The starting design is a nanobody modelled against bacterial thioredoxin 1, with its three CDR loops spread over the target's N-terminal segment, a strand and the neighbouring helices.

Target sequence: MAFEPDQTPPTRDELDKTTGTVVVQFGTGWCGYCNRFAPIFERLVKQYPDVQPIWVEDGPGRVLGRTFKVKLWPTLVFLKDGKVVTQLVRPTEAEAAAAFAEITS

Starting nanobody: EVQLQASGGGFVQPGGSLRLSCAASGATGYIYLMGWFRQAPGKEREFVSAIRAVLAGTHYYADSVKGRFTISRDNSKNTVYLQMNSLRAEDTATYYCAWLIYSYSGRRYTYWGQGTQVTVSS

Modelled complex:
């Protein structure tokens, strides 16, 4: 049995109204790049506990990624007080770490 | 390992109140939803209520409990609550908490707690 509302990602408006620091990762559970990136992301999230991580499933018929022009997975969108600070496509560990450091500085 | 511990059930007369708690340990990944289901003897498990853990918490209720039940959470205690007021005989069931969590690789999992019995009877 599954939650009926489990398919509802955040809306763009909800993201635009957040306060604090957020990182949104767009991907899918079947994406090899996403799977290889997962341990890197887990380590960084744990290193930066003030950054709220959000997973958004992306694919055909899913609109949130289009509002950020997401084309490849994983794509990370870093927000501070609702504004995009940086957006990374298939980042290396060094690129991701730099973005986490930037948004928390 | 994610482990959920539900508590707060008991015996109560019609019109009474109970508050259920569900505390999580070992939760890791993206916590998306926390909620409650119930199952009466001989019936299928049914949705009761959920609170969205992503961003500001949206509250969801089954029609049969709207206005009587209130879901809430305390992030500092990693706990979700269900305040049940104006209880009726048809609310008698085993109540189960459940958490929807995405792994860091984007795989979706539902974790279930042990049930807590709620009995509403004269």
């Amino acid at each position: 049995m599954a939650f009926e509302p489990d398919q509802t990602p955040p809306t763009r408006d909800e993201l635009d109204k957040t306060t604090g620091t957020v990182v949104v990762q767009f991907g899918t559970g079947w994406c090899g790049y996403c799977n290889r990136f997962a341990p890197i992301f887990e380590r960084l999230v744990k290193q930066y506990p003030d950054v709220q991580p959000i997973w958004v499933e992306d694919g055909p018929g899913r609109v949130l990624g289009r509002t950020f022009k997401v084309k490849l997975w994983p794509t990370l969108v870093f927000l501070k007080d609702g504004k995009v600070v940086t957006q990374l496509v298939r980042p290396t560990e060094a690129e991701a770490a730099a973005a986490f450091a930037e948004i928390t500085s | 390992e994610v482990q959920l511990q539900a508590s707060g059930g008991g015996f109560v007369q019609p019109g009474g109140s109970l508050r259920l708690s569900c505390a999580a340990s070992g939760a890791t990944g993206y916590i998306y939803l926390m909620g409650w289901f119930r199952q009466a003897p001989g019936k299928e498990r049914e949705f009761v209520s959920a609170i969205r853990a992503v961003l500001a918490g949206t509250h969801y209720y089954a029609d049969s409990v709207k206005g009587r039940f209130t879901i809430s959470r305390d992030n500092s205690k990693n706990t979700v609550y269900l305040q049940m007021n104006s209880l009726r005989a048809e609310d008698t069931a085993t109540y189960y908490c459940a958490w929807l969590i995405y792994s860091y690789s984007g795989r979706r999992y539902t974790y279930w707690g042990q049930g807590t019995q709620v009995t509403v009877s004269s």

Numbering is sequential along each chain and follows no antibody scheme. The binder's Tyr30 lies against target Phe41, Pro53, Ile54 and Trp55, while its Leu55 occupies a patch around target Pro10, Leu15 and Ile54. Several nonpolar binder residues surround target Phe3, and binder Arg52 and Arg108 form salt bridges with target Glu14 and Asp6, respectively. All structures here, and the binding outcomes judged from them, are computed rather than measured.

## Trial 1: Y30D

In terms of predicted binding, Y30D is a large step backward from the starting design, the initial baseline. Tyr30 hydrogen-bonds to target Gln25 and covers four nonpolar residues, whereas aspartate reaches only Pro53. Placing a charge against this hydrophobic surface is probably costly.

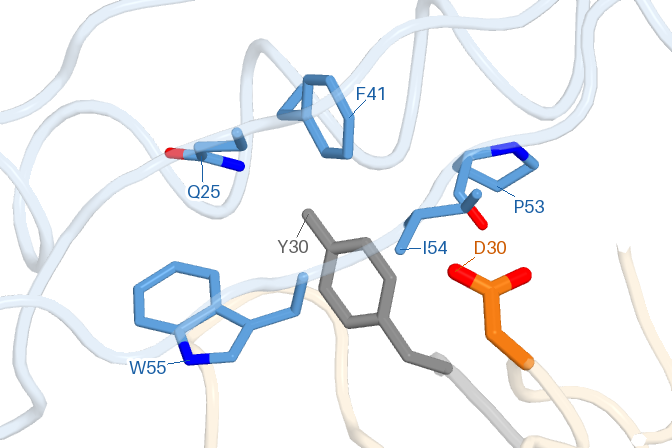
Y30D, with the old side chain gray, the new one orange, and target Gln25, Phe41, Pro53, Ile54 and Trp55 blue. Each close-up shows one of several predicted models, with close polar atoms joined by dashes; the text counts only contacts that most of the models share.

## Trial 2: A98M

The modelled interaction of the A98M variant keeps roughly the strength of the baseline. Alanine rests on target Phe3, while methionine only grazes Pro5, which binder Leu100 now also contacts. The exchange appears even, and alanine is retained.

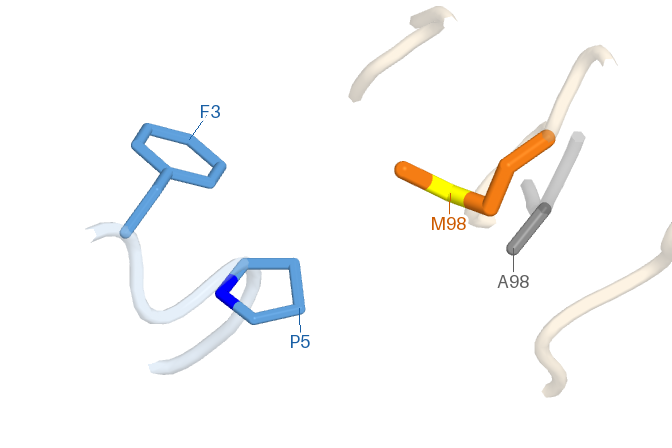
A98M beside target Phe3 and Pro5.

## Trial 3: Y32I+R52W+V54H

Once Y32I+R52W+V54H is introduced, the nanobody is predicted to bind far more weakly. In the baseline, these positions supply a hydrogen bond to the target's Trp55 backbone, a salt bridge to Glu14 and packing against Ile54. The variant cannot be placed reliably, so its contacts are unknown.

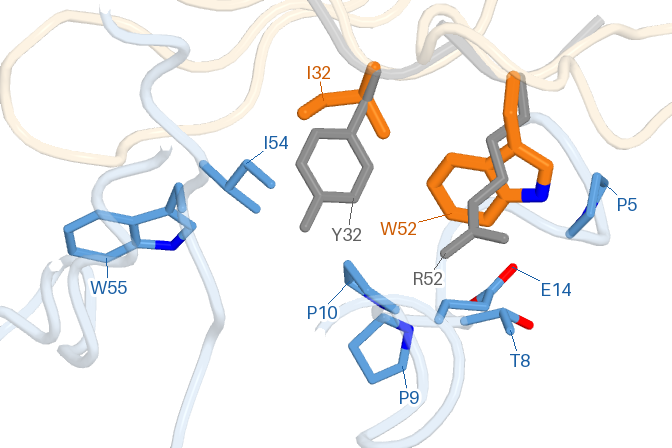
R52W and Y32I laid onto the baseline pose, near target Thr8, Glu14 and Trp55.

## Trial 4: T28R+T58R+R108K

The computed binding call for T28R+T58R+R108K is a gain, and this variant becomes the baseline. Two threonines that scarcely reach the target give way to salt bridges, from binder Arg28 to target Glu42 and from binder Arg58 to target Glu14. Arg28 also approaches the like-charged target Lys46, while binder Lys108 loses target Asp6 and binder Val54 leaves target Ile54. The arginines' reach toward acidic residues plausibly outweighs these costs, although no substitution is isolated.

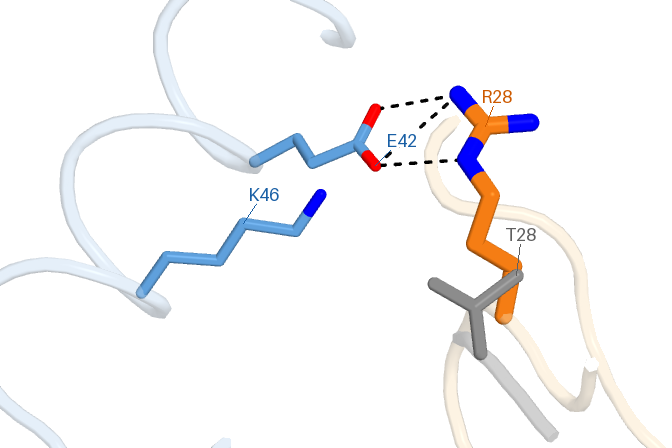
T28R beside target Glu42 and Lys46.

## Trial 5: L55M

For predicted binding, L55M is a step backward. Methionine keeps leucine's contacts with target Pro10, Glu14, Leu15 and Ile54 and adds Thr18, while binder Tyr32 stops packing against target Trp55. Branched leucine may fit this patch better than a more flexible chain.

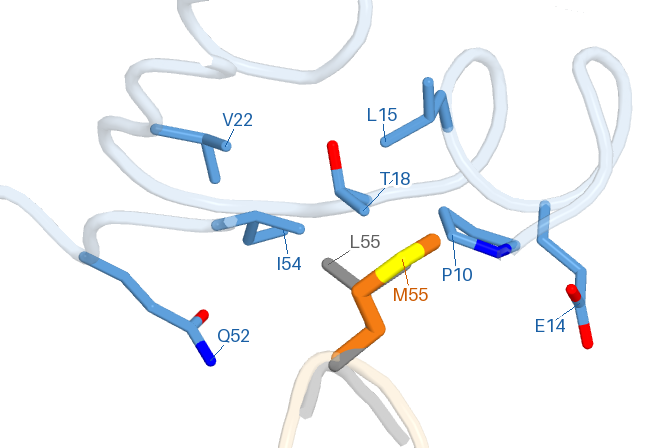
L55M among target Pro10, Glu14, Leu15, Thr18 and Ile54.

## Trial 6: R28T+L55F+R107E

The R28T+L55F+R107E interaction loses much of its computed strength. Phe55 adds target Thr18, but Thr28 gives up the bridge to target Glu42, and Glu107 loses arginine's hydrogen bond to the target's Gly29 backbone. Lost polar contacts and aromatic bulk could both contribute.

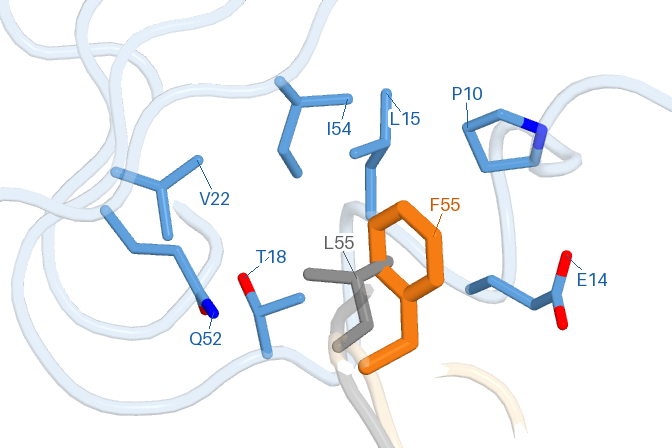
L55F among target Pro10, Leu15, Thr18 and Ile54.

## Trial 7: L33F+V54H+Y104K

With L33F+V54H+Y104K, the nanobody is expected to become a much weaker binder. Phe33 trades target Thr8 for Pro5 and Asp6, His54 hydrogen-bonds to target Gln52, and Lys104 bonds to the target's Ala38 backbone. However, the pose shifts and binder Arg28 loses its salt bridge. Lysine's charge may also sit poorly against target Phe41 and Trp55.

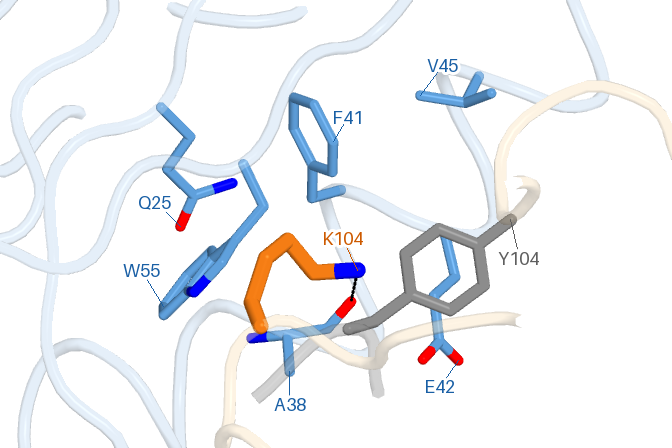
Y104K near target Gln25, Ala38, Phe41 and Trp55.

## Trial 8: L55W+Y104H+R107Q

The prediction for L55W+Y104H+R107Q is a large loss. The original residues touch three separate target regions, around Leu15, Phe41 and Gly29. No dependable pose emerges for the variant, leaving the cause unresolved.

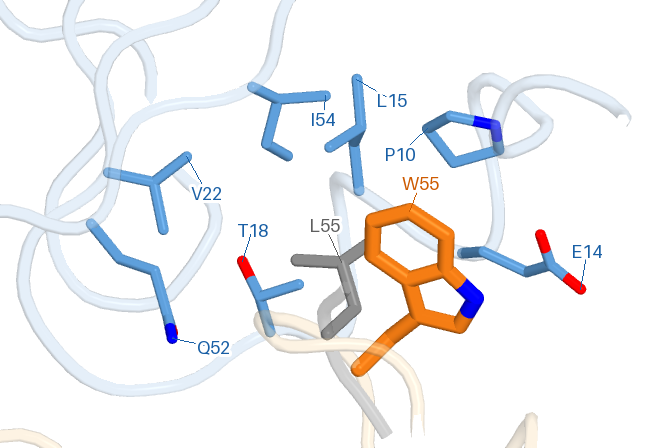
L55W with target Pro10, Leu15 and Ile54.

## Trial 9: R58T+Y104F+R107G

In modelled binding, R58T+Y104F+R107G falls behind the baseline. Phe104 stays on target Phe41 and Glu42, exchanging Ala38 for Val45. Thr58 and Gly107 lose the arginines' holds on target Glu14 and Gly29, and binder Ser105 leaves target Asn35. Together these losses may explain the decline.

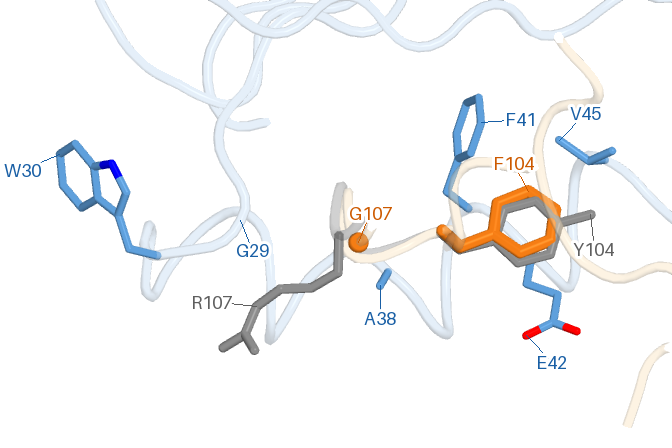
Y104F and R107G near target Gly29, Ala38, Phe41 and Val45.

## Trial 10: Y30L+Y32L+L55F

The predicted interaction of Y30L+Y32L+L55F is far weaker than the baseline's. Leu30 loses target Gln25 and Phe41, Leu32 keeps target Thr8 but loses Trp55, and Phe55 trades target Glu14 for Thr18. The damage cannot be assigned to any one substitution.

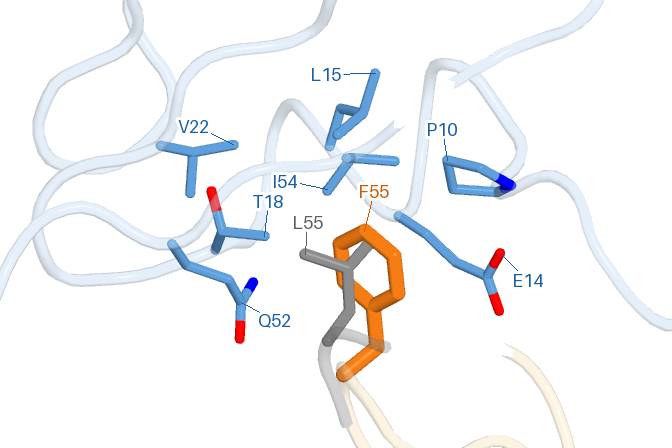
L55F beside target Pro10, Glu14, Thr18 and Ile54.

## Trial 11: W99E

Once W99E is introduced, the nanobody becomes a weaker binder in the model. Both side chains merely brush target Phe3, so direct contacts do not explain the result. Binder Tyr30 loses its hydrogen bond, and Tyr32 switches its bond from the target backbone at Trp55 to Thr8, suggesting that tryptophan helps support the loops.

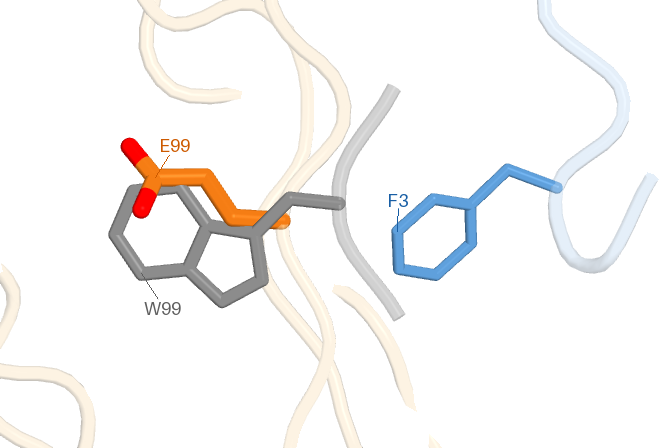
W99E near target Phe3.

## Trial 12: R28P+Y30L+G106E

The computed call for R28P+Y30L+G106E is a heavy loss, with no trustworthy pose. Proline cannot reproduce arginine's bridge to target Glu42 and may distort CDR1. Glutamate also replaces a glycine lying near target Glu57, where crowding or repulsion is possible.

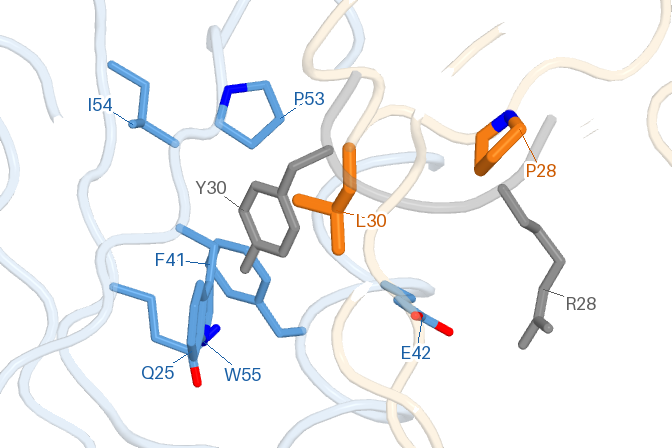
Y30L and R28P with target Gln25, Phe41, Glu42 and Pro53.

## Trial 13: L55W+S105N+R107K

In terms of predicted binding, L55W+S105N+R107K is a major setback. Binder Trp55 loses leucine's contact with target Leu15, Lys107 lets go of target Gly29, and Asn105 stays on target Asn35. Binder Tyr32 also moves from target Trp55 toward Gln7. Tryptophan may be too bulky here, though its effect is not isolated.

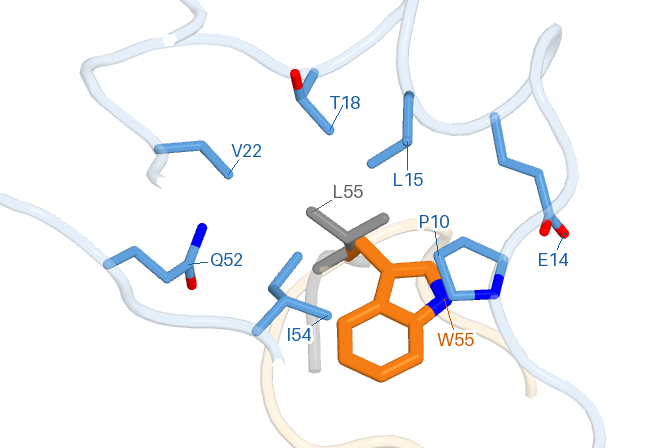
L55W beside target Pro10, Glu14, Leu15 and Ile54.

## Trial 14: Y30L

The modelled interaction of the Y30L variant gains strength, and it becomes the baseline. Leucine keeps only target Pro53 of tyrosine's partners. Meanwhile, binder Tyr32 leaves target Trp55 to hydrogen-bond with the Thr8 backbone and lie against Pro10, and binder Leu33 gains target Pro5.

A smaller nonpolar residue may let CDR1 settle toward the target's N-terminal segment without aspartate's charge penalty. The losses in trials 10 and 12 therefore probably depend on the accompanying substitutions.

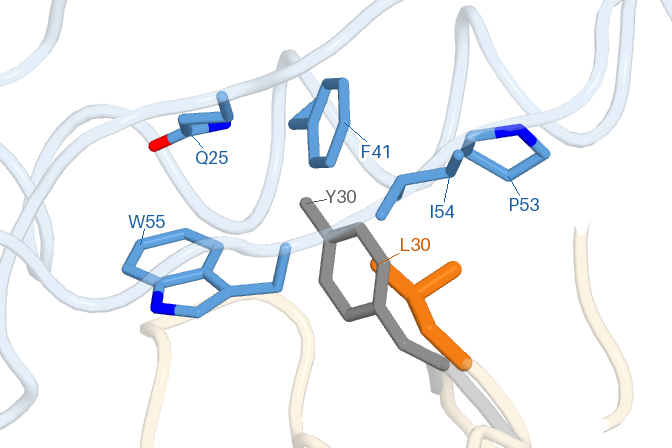
Y30L beside target Gln25, Phe41, Pro53 and Trp55.

## Trial 15: R28S+L33F+Y102A

With R28S+L33F+Y102A, predicted binding becomes much weaker. Ser28 cannot bridge to target Glu42, Ala102 loses target Trp55, and Phe33 contacts target Phe3 and Thr8 in place of Pro5 and Asp6. Binder Tyr32 also loses target Pro10, so several causes are plausible.

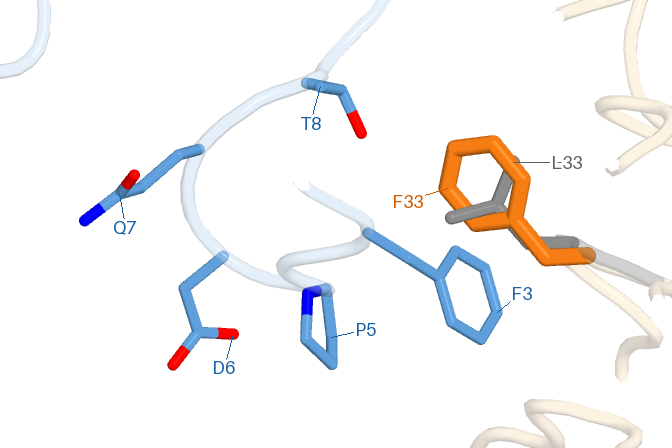
L33F near target Phe3, Pro5, Asp6 and Thr8.

## Trial 16: L33Y+R58G+Y104R

The binding prediction for L33Y+R58G+Y104R is a large loss, and the variant's placement is uncertain. Binder Leu33 previously rests on target Pro5 and Asp6. Glycine cannot bridge to target Glu14, and arginine may be ill suited to the largely nonpolar helix face under binder Tyr104.

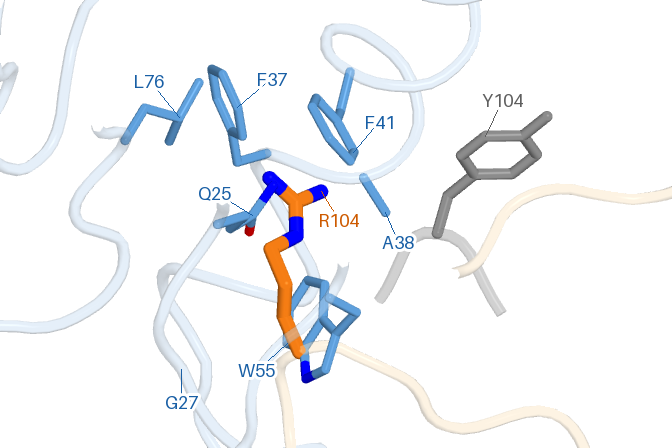
Y104R laid onto the baseline pose, near target Ala38, Phe41 and Trp55.

## Trial 17: G106M

In computed binding, G106M is a step backward. Glycine hardly meets the target, whereas methionine contacts its Gln25, Gly27, Thr28 and Trp55. Yet binder Tyr32 loses target Thr8 and Pro10, and binder Leu33 loses target Pro5. The added bulk seems to undo the arrangement gained with Y30L.

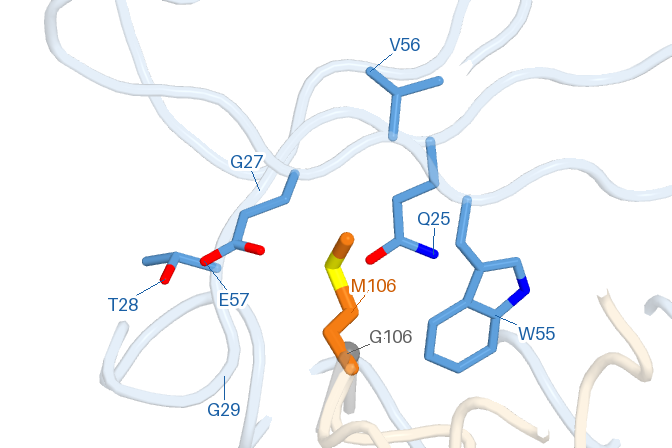
G106M among target Gln25, Gly27, Thr28 and Trp55.

## Trial 18: R58K+Y102I+S103R

The R58K+Y102I+S103R interaction keeps about the baseline's predicted strength, and the variant is not adopted. Lys58 only skims target Glu14, Ile102 preserves packing against target Trp55, and Arg103 finds no stable partner. A new hydrogen bond from binder Arg52 to the target's Thr8 backbone may help offset the lost salt bridge.

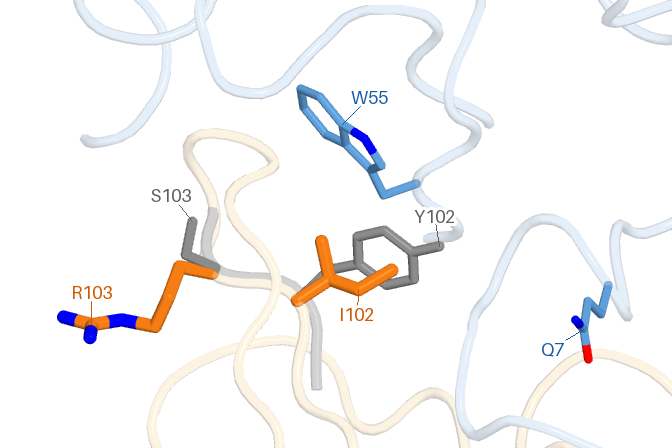
Y102I and S103R near target Gln7 and Trp55.

## What the target favors

The best design by prediction carries T28R+Y30L+T58R+R108K, and its interface is modelled with confidence.

Final sequence: EVQLQASGGGFVQPGGSLRLSCAASGARGLIYLMGWFRQAPGKEREFVSAIRAVLAGRHYYADSVKGRFTISRDNSKNTVYLQMNSLRAEDTATYYCAWLIYSYSGRKYTYWGQGTQVTVSS

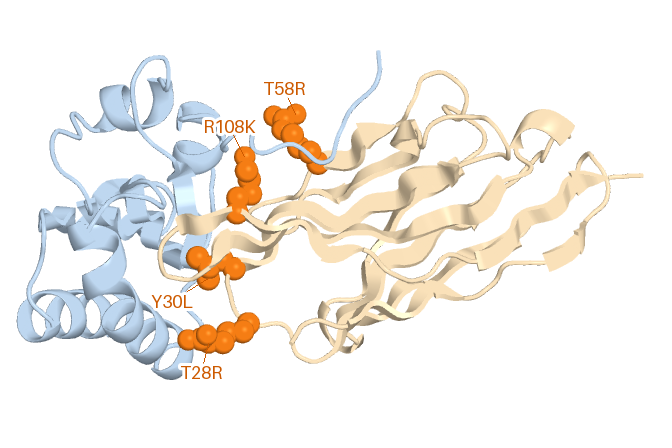
The final complex, with the target pale blue, the binder pale orange and side chains that differ from the start as orange spheres.

The predictions favor long, positive binder side chains facing the target's glutamates: Arg28 toward Glu42, and Arg52 and Arg58 toward Glu14. This evidence comes from combined substitutions, and the Arg58 bridge can be lost without a net cost in one combination.

On the hydrophobic patches, they favor leucine at binder position 30, against target Pro53, and at 55, against target Pro10, Leu15 and Ile54. Binder Tyr32 and Leu33 hold the target's N-terminal segment, and Tyr104 covers the helix around target Phe41. Position 102 appears to accept either tyrosine or isoleucine against target Trp55.

The models argue against acidic residues at binder positions 30 and 99, against methionine at 55 or 106 and, less directly, against aromatics at 33 or 55, positive charge at 104 and replacement of Arg107. Added contact at one position is worth pursuing only when the neighbouring loops keep a good fit.